Biochemist: The target is a GIY-YIG nuclease family protein from Brumimicrobium: MKTTKLYFTYMLSNYSNKLLYVGSSSNLSQRVHRHKIGYFEGHTKKYNINRLIYFETYTSIDEAIKREQQIKSYNRSKKNKLINKVNPQWRELEAPLNNF

The starting antibody Fv, with heavy (HC) and light (LC) chains each numbered sequentially, is: VH: EVQLQQSGPELVQPGASVKISCKTSGYDDPNYQFHWVKQSHGKSLEWIGGILPFIDKTSYKQSFKDKATLTVDKSSSTAYMELNSLTSEDSAVYYCATFRMRYWGQGTLVTVSA VL: DILLTQSPAILSVSPGERVSFSCRASQSISVNLHWFQQRINGSPRLLIEYADWKASGIPSRFSGSGSGTDFTLTINSVESEDIADYYCQQRLQLPITFGSGTKLEIK

Co-folded model of the target and the binder:
């Protein structure tokens, strides 16, 4: 079985789960690490939005980016519905490796 | 806290198969990414393969593609590795690991008798 | 496959000394280099993720540095409990690979 390069659409929350961030990445594990150490300037650093609580996988970067844009357009209720379906306890998730 | 408990040591004859289990506790969701690693006596660590149940993907190092079979039973949060057609070169300690290899099992010694 | 070359194979130092472990990757892996400790009869223990980020519970005497192809693990003041084998690992791409290890001995 050959490895397949994976691309990710993901959501992060702050500790209280009141704030969400939607993004995409070709290396989710490293991306989440960078969020946790405050590598990126801006909103997520300012509000400590660094807990991975949701992700989807794709074999195309374009699909991951399109999904990111789609999820960003959702109201909070629709975002919550996505998260609740697979992570109802809103626990911090393990980021998968990038070329599984 | 996450803990991984592996099945006990195996003493087997050449040509046999063995199935090693790795049971997790302390995780809420059985969609863990599991890795298996071989360590021959006095040697370095060698990645065998891994399984990502969330997307139903399994990957192997090429040298292990015909040697190892990885599965996960989500209902019991247990990962398995089956090794087939054992030879003395398969004698080693085998580890499972999860959560970006932060958590490791205690290892399972497999000894293939001559 | 990404080859990780560790040097030297053995480091022999006195308690309290500063020691550094070297790992070189056969191609750039950015900061995707991780360090493990393995004591005799023990399982690998994650020390450092992403070149320089200490894992939870790891003593302050451990630190990591580097990017690209050259990486270093440093123990600022070696203690007797640090007697172990040390491995670098990359997880940037499959297959996951480890270095051959460096054995730390205390005089």

Structural biologist: Every complex here is a model, so structures and binding outcomes are predicted rather than measured.

Biochemist: Does the HC D28→Y mutant bind more tightly than the starting design?

Structural biologist: No, about as tightly, by prediction. In CDR-H1, the aspartate forms a salt bridge with target R91, while the tyrosine finds no lasting contact. That bridge seems dispensable, and the starting design remains the incumbent.

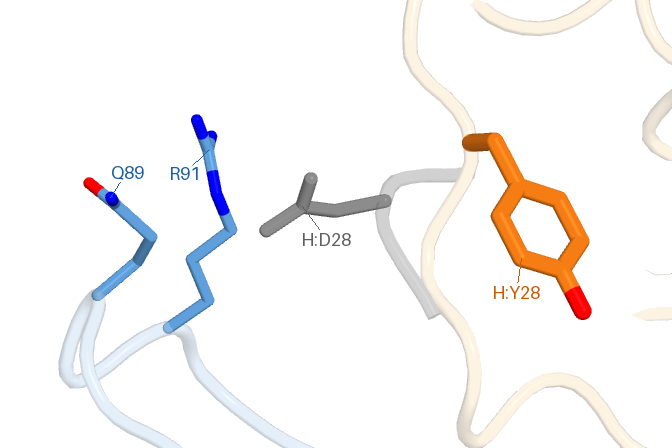
HC D28→Y near target Q89 and R91, with the old side chain gray, the new orange and target residues blue. Each close-up shows one of several predicted models, with close polar atoms joined by dashes; the description keeps to bonds found in a majority of the models.

Biochemist: Should I worry about HC Q33→S with HC R102→K?

Structural biologist: No, they should enhance binding, and this becomes the incumbent. HC Q33 only rests against target E94, whereas serine hydrogen-bonds to it through side chain and backbone, although two CDR-H3 backbone bonds to E94 go. Neither residue at HC 102 holds a target contact, so serine is the likelier cause, but it isn't tested alone.

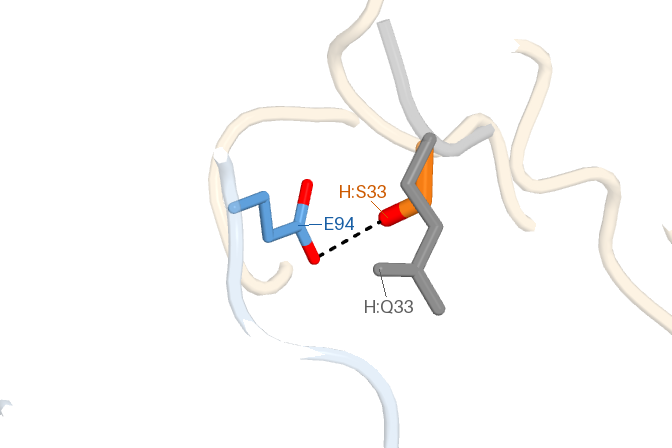
HC Q33→S beside target E94, with the old binder overlaid on the new pose.

Biochemist: I only have budget for improvements. Does HC F54→L with LC Y50→R qualify?

Structural biologist: It doesn't; predicted binding drops. In CDR-H2, leucine keeps target F55 and L93 but loses V86. In CDR-L2, arginine keeps target H33 but gives up the tyrosine's contacts with S29 and Q30, including a hydrogen bond. Losing either ring could be responsible.

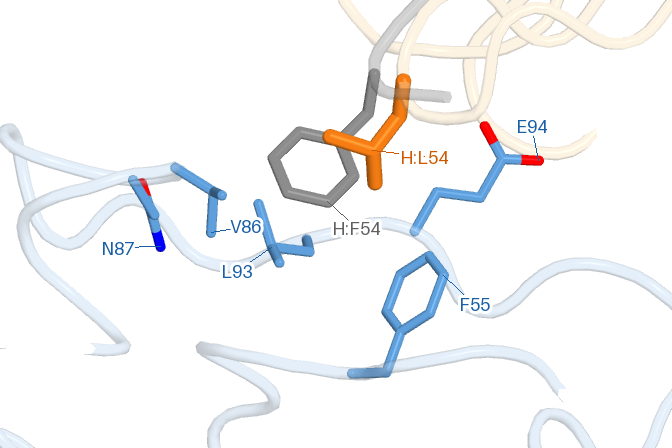
HC F54→L among target F55, V86 and L93.

Biochemist: What's your verdict on HC L52→A with LC S30→R?

Structural biologist: Unfavourable; modelled binding goes down. HC L52 spans target P96 and F100, but alanine reaches only F100. The arginine in CDR-L1 finds no steady partner, and the pose shifts. Thinner hydrophobic packing is a plausible cause.

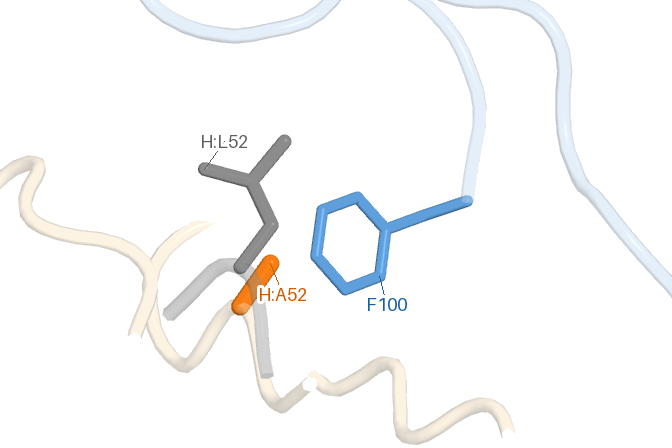
HC L52→A near target F100, with the old binder overlaid on the new pose.

Biochemist: Does HC S59→L bind more tightly than the incumbent?

Structural biologist: No, far less tightly, by prediction. This CDR-H2 serine just brushes target F100, and with leucine the complex can't be modelled confidently. There may be too little room, though I have no reliable contacts to show it.

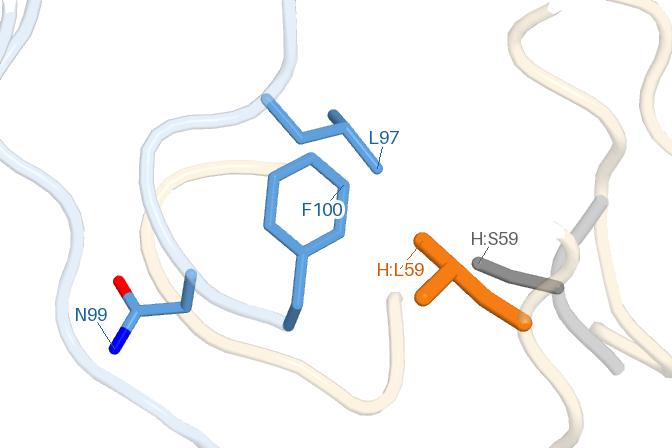
HC S59→L near target L97, N99 and F100.

Biochemist: Could HC F99→P and R100→T, with LC W53→T and R91→L, wreck binding?

Structural biologist: No, they should strengthen it, and all four carry forward. In CDR-H3, proline gains contact with target E94, and threonine adds side-chain and backbone hydrogen bonds to it, well suited to a carboxylate. HC S33 loses its own bonds there as the pose moves. LC L91 settles against target L97, a hydrophobic partner the arginine hardly reached, while LC T53 keeps target H33 but loses I37. The credit belongs to the set.

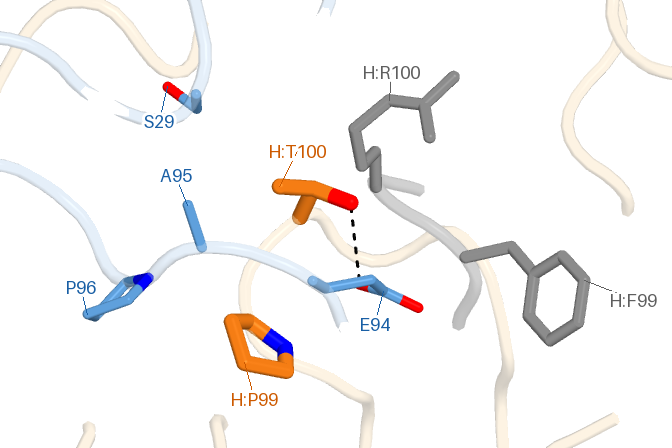
HC R100→T and F99→P beside target E94, A95 and P96.

Biochemist: Does LC L94→M earn a place in my budget?

Structural biologist: It doesn't; computed binding falls. Both side chains at this CDR-L3 position touch target M1, T3 and F100, though HC K57 loses its hydrogen bond to the F100 backbone. Perhaps branched leucine holds this region better than flexible methionine.

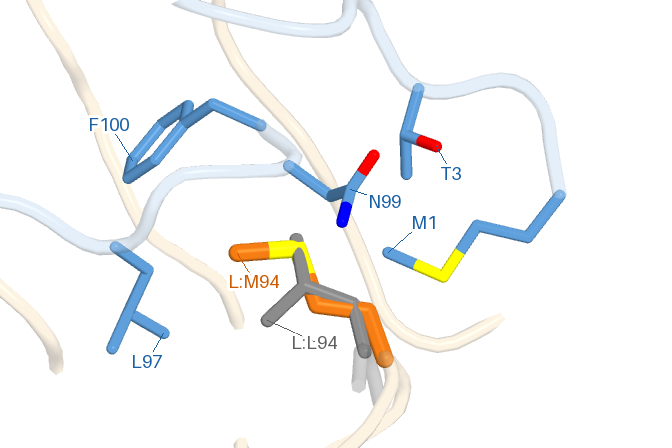
LC L94→M among target M1, T3 and F100.

Biochemist: How do you judge HC Y32→L with LC L94→F?

Structural biologist: Very unfavourable; predicted binding falls sharply. HC 32 only grazes target E94 either way. The phenylalanine keeps target F100 but trades M1 and T3 for L97 and N99, and the HC K57 bond disappears again. The ring may fit poorly, though the other mutation could contribute.

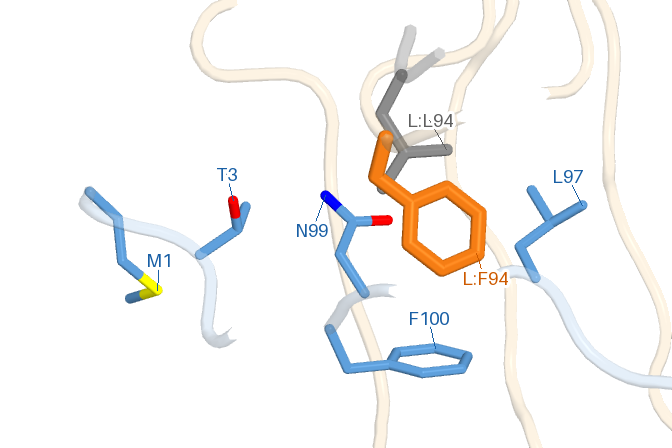
LC L94→F among target M1, T3, L97, N99 and F100.

Biochemist: Is binding tighter with HC G50→E and Y103→L?

Structural biologist: No, it's expected to be far weaker. The original residues lightly touch target F100 and E94 respectively, and neither replacement holds a contact. HC L52 and K57 also let go of F100, suggesting that a charged side chain in place of glycine disturbs the packing around that ring.

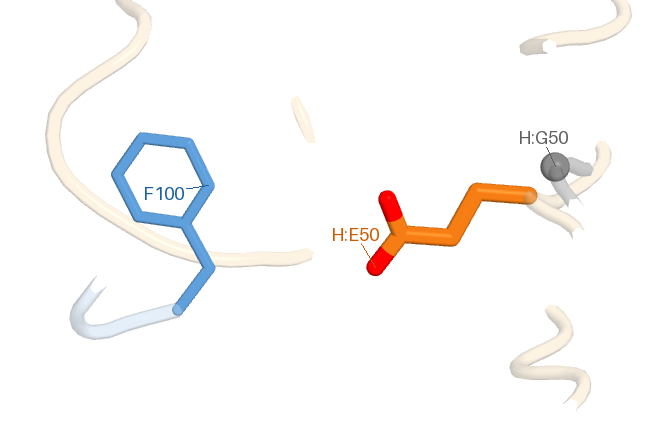
HC G50→E near target F100.

Biochemist: Should HC F54→W with LC L91→M, L94→V and I96→L concern me?

Structural biologist: Yes, binding is predicted to worsen. In a shifted pose, tryptophan exchanges target T57 for F55 and L93. LC L96 keeps target L97, but LC M91 scarcely reaches it. LC V94 gains a backbone bond with target N98 while losing M1 and T3. Even these conservative swaps may loosen the fit, but none is isolated.

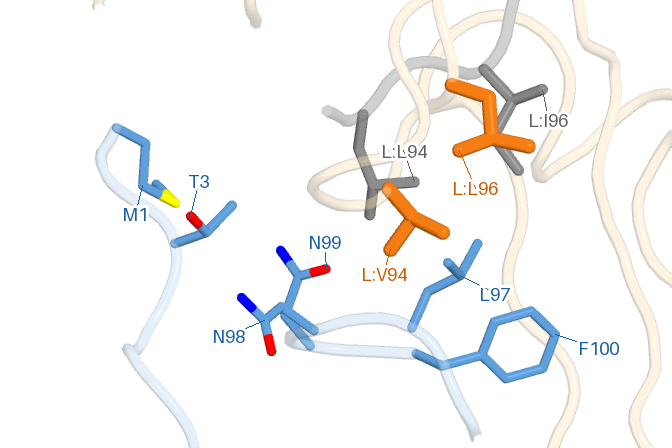
LC L94→V and I96→L near target M1, T3, L97, N98 and F100.

Biochemist: Is HC Y27→L, F54→W and S59→D with LC P95→A worth paying for?

Structural biologist: No; modelled binding drops steeply. Leucine loses the tyrosine's packing against target N87 and L93, and alanine retains little of the proline's contact with target M1. Tryptophan moves from target T57 to F55 and P96, while aspartate sits marginally by M1 and F100. The pose changes, and new light-chain bonds to target Q30 evidently don't compensate.

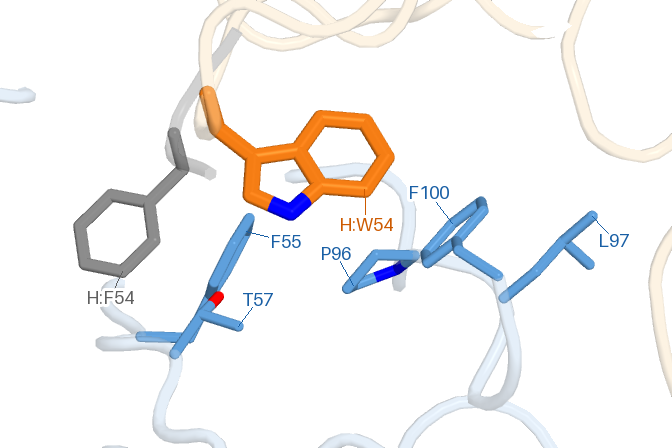
HC F54→W near target F55, T57 and P96.

Biochemist: And the verdict on LC Y50→N with T53→H?

Structural biologist: Strongly unfavourable in the prediction. LC Y50 hydrogen-bonds to target S29 and Q30 and lies against Q30 and H33. Asparagine reaches only H33, histidine loses the threonine's contact with it, and the pose shifts. As with the earlier arginine, the tyrosine's reach along this helix seems hard to replace.

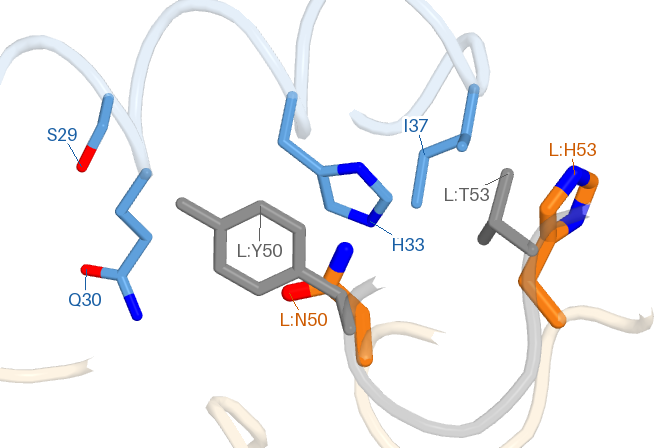
LC Y50→N and T53→H beside target S29, Q30 and H33.

Biochemist: Does a mutant with HC G50→I, S59→I, T100→E and Y103→H bind more tightly?

Structural biologist: No, much less tightly in the model. The isoleucines gain packing on target L97 and F100, but HC W47 and LC L94 lose target M1, and the HC K57 bond goes. Glutamate gains target A95, yet gives up threonine's side-chain bond to target E94 and puts like charges close together. Histidine stays peripheral. Crowding or repulsion may outweigh the added contacts.

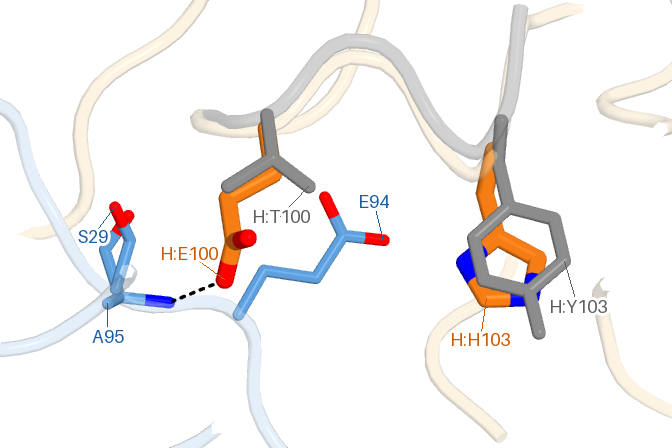
HC T100→E and Y103→H near target E94 and A95.

Biochemist: Might HC I51→V damage binding?

Structural biologist: No, it's predicted to leave binding about the same, so the incumbent stays. Both residues make only glancing contact with target F100 from CDR-H2, so one methyl group probably matters little.

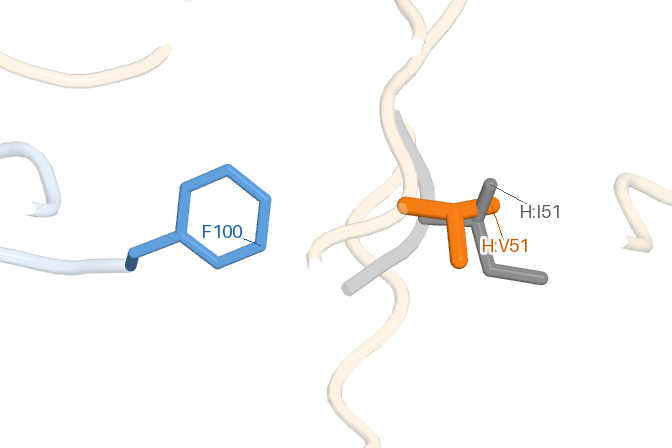
HC I51→V near target F100, with the old binder overlaid on the new pose.

Biochemist: Does HC N31→F qualify for the budget?

Structural biologist: It qualifies; predicted binding rises, giving a new incumbent. The CDR-H1 asparagine has no steady contact, but phenylalanine packs against target F55 and L93, and HC F54 now meets target F55 too. This lone mutation appears to complete a hydrophobic cluster.

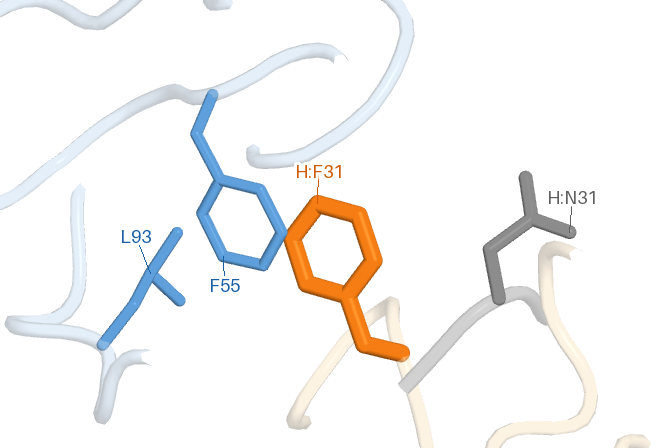
HC N31→F against target F55 and L93.

Biochemist: What about HC F31→Y with P99→Y?

Structural biologist: Unfavourable; computed binding declines. HC Y31 keeps target L93 but swaps F55 for R91, perhaps because its hydroxyl prefers polar surroundings. HC Y99 still touches target E94, but the pose shifts and CDR-H2 loses contacts with target L6, T57 and F100. Either mutation could be the cause.

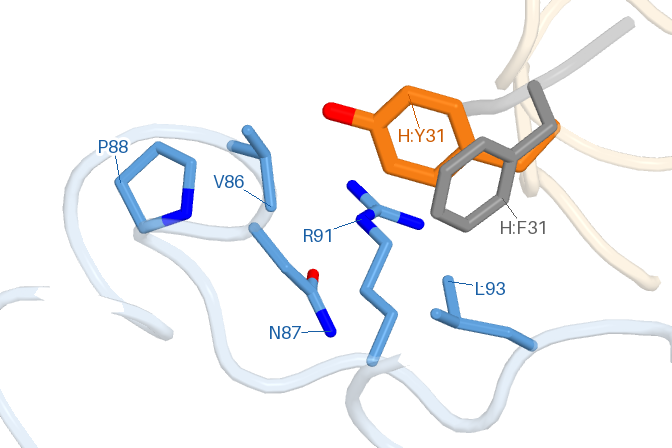
HC F31→Y near target R91 and L93, with the old binder overlaid on the new pose.

Biochemist: Which design comes out best?

Structural biologist: The one carrying HC N31→F, Q33→S, F99→P, R100→T and R102→K with LC W53→T and R91→L. It has a confidently modelled interface and far better predicted binding than the start: VH: EVQLQQSGPELVQPGASVKISCKTSGYDDPFYSFHWVKQSHGKSLEWIGGILPFIDKTSYKQSFKDKATLTVDKSSSTAYMELNSLTSEDSAVYYCATPTMKYWGQGTLVTVSA VL: DILLTQSPAILSVSPGERVSFSCRASQSISVNLHWFQQRINGSPRLLIEYADTKASGIPSRFSGSGSGTDFTLTINSVESEDIADYYCQQLLQLPITFGSGTKLEIK

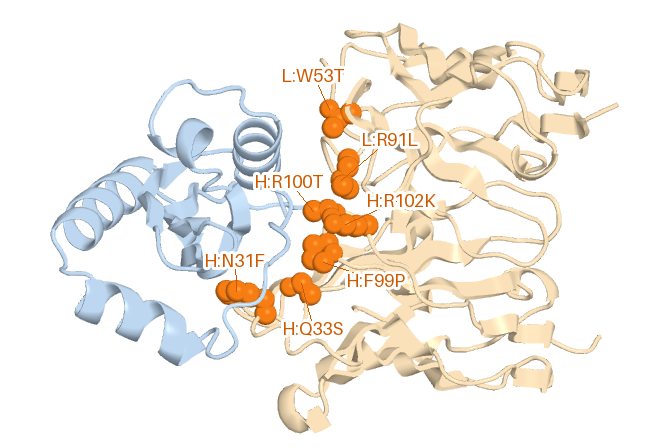
The final complex, with the target pale blue, the binder pale orange and changed side chains as orange spheres.

Biochemist: So what does this target want from a binder?

Structural biologist: The predictions favour phenylalanines at HC 31 and 54 against the target's hydrophobic F55, with HC F31 also covering L93. Target E94 suits neutral hydrogen-bond donors, HC T98 and T100, with HC P99 alongside. The target's P96, L97 and F100 take aliphatic packing from HC L52 and LC L91, L94 and I96, while HC K57 bonds to the F100 backbone. The helix bearing target Q30 and H33 favours tyrosine at LC 50.

They argue against enlarging HC G50 or S59, placing an acid beside target E94, and replacing LC Y50 or L94. Of those warnings, only HC S59→L and LC L94→M rest on single mutations; the others are inferred from combinations.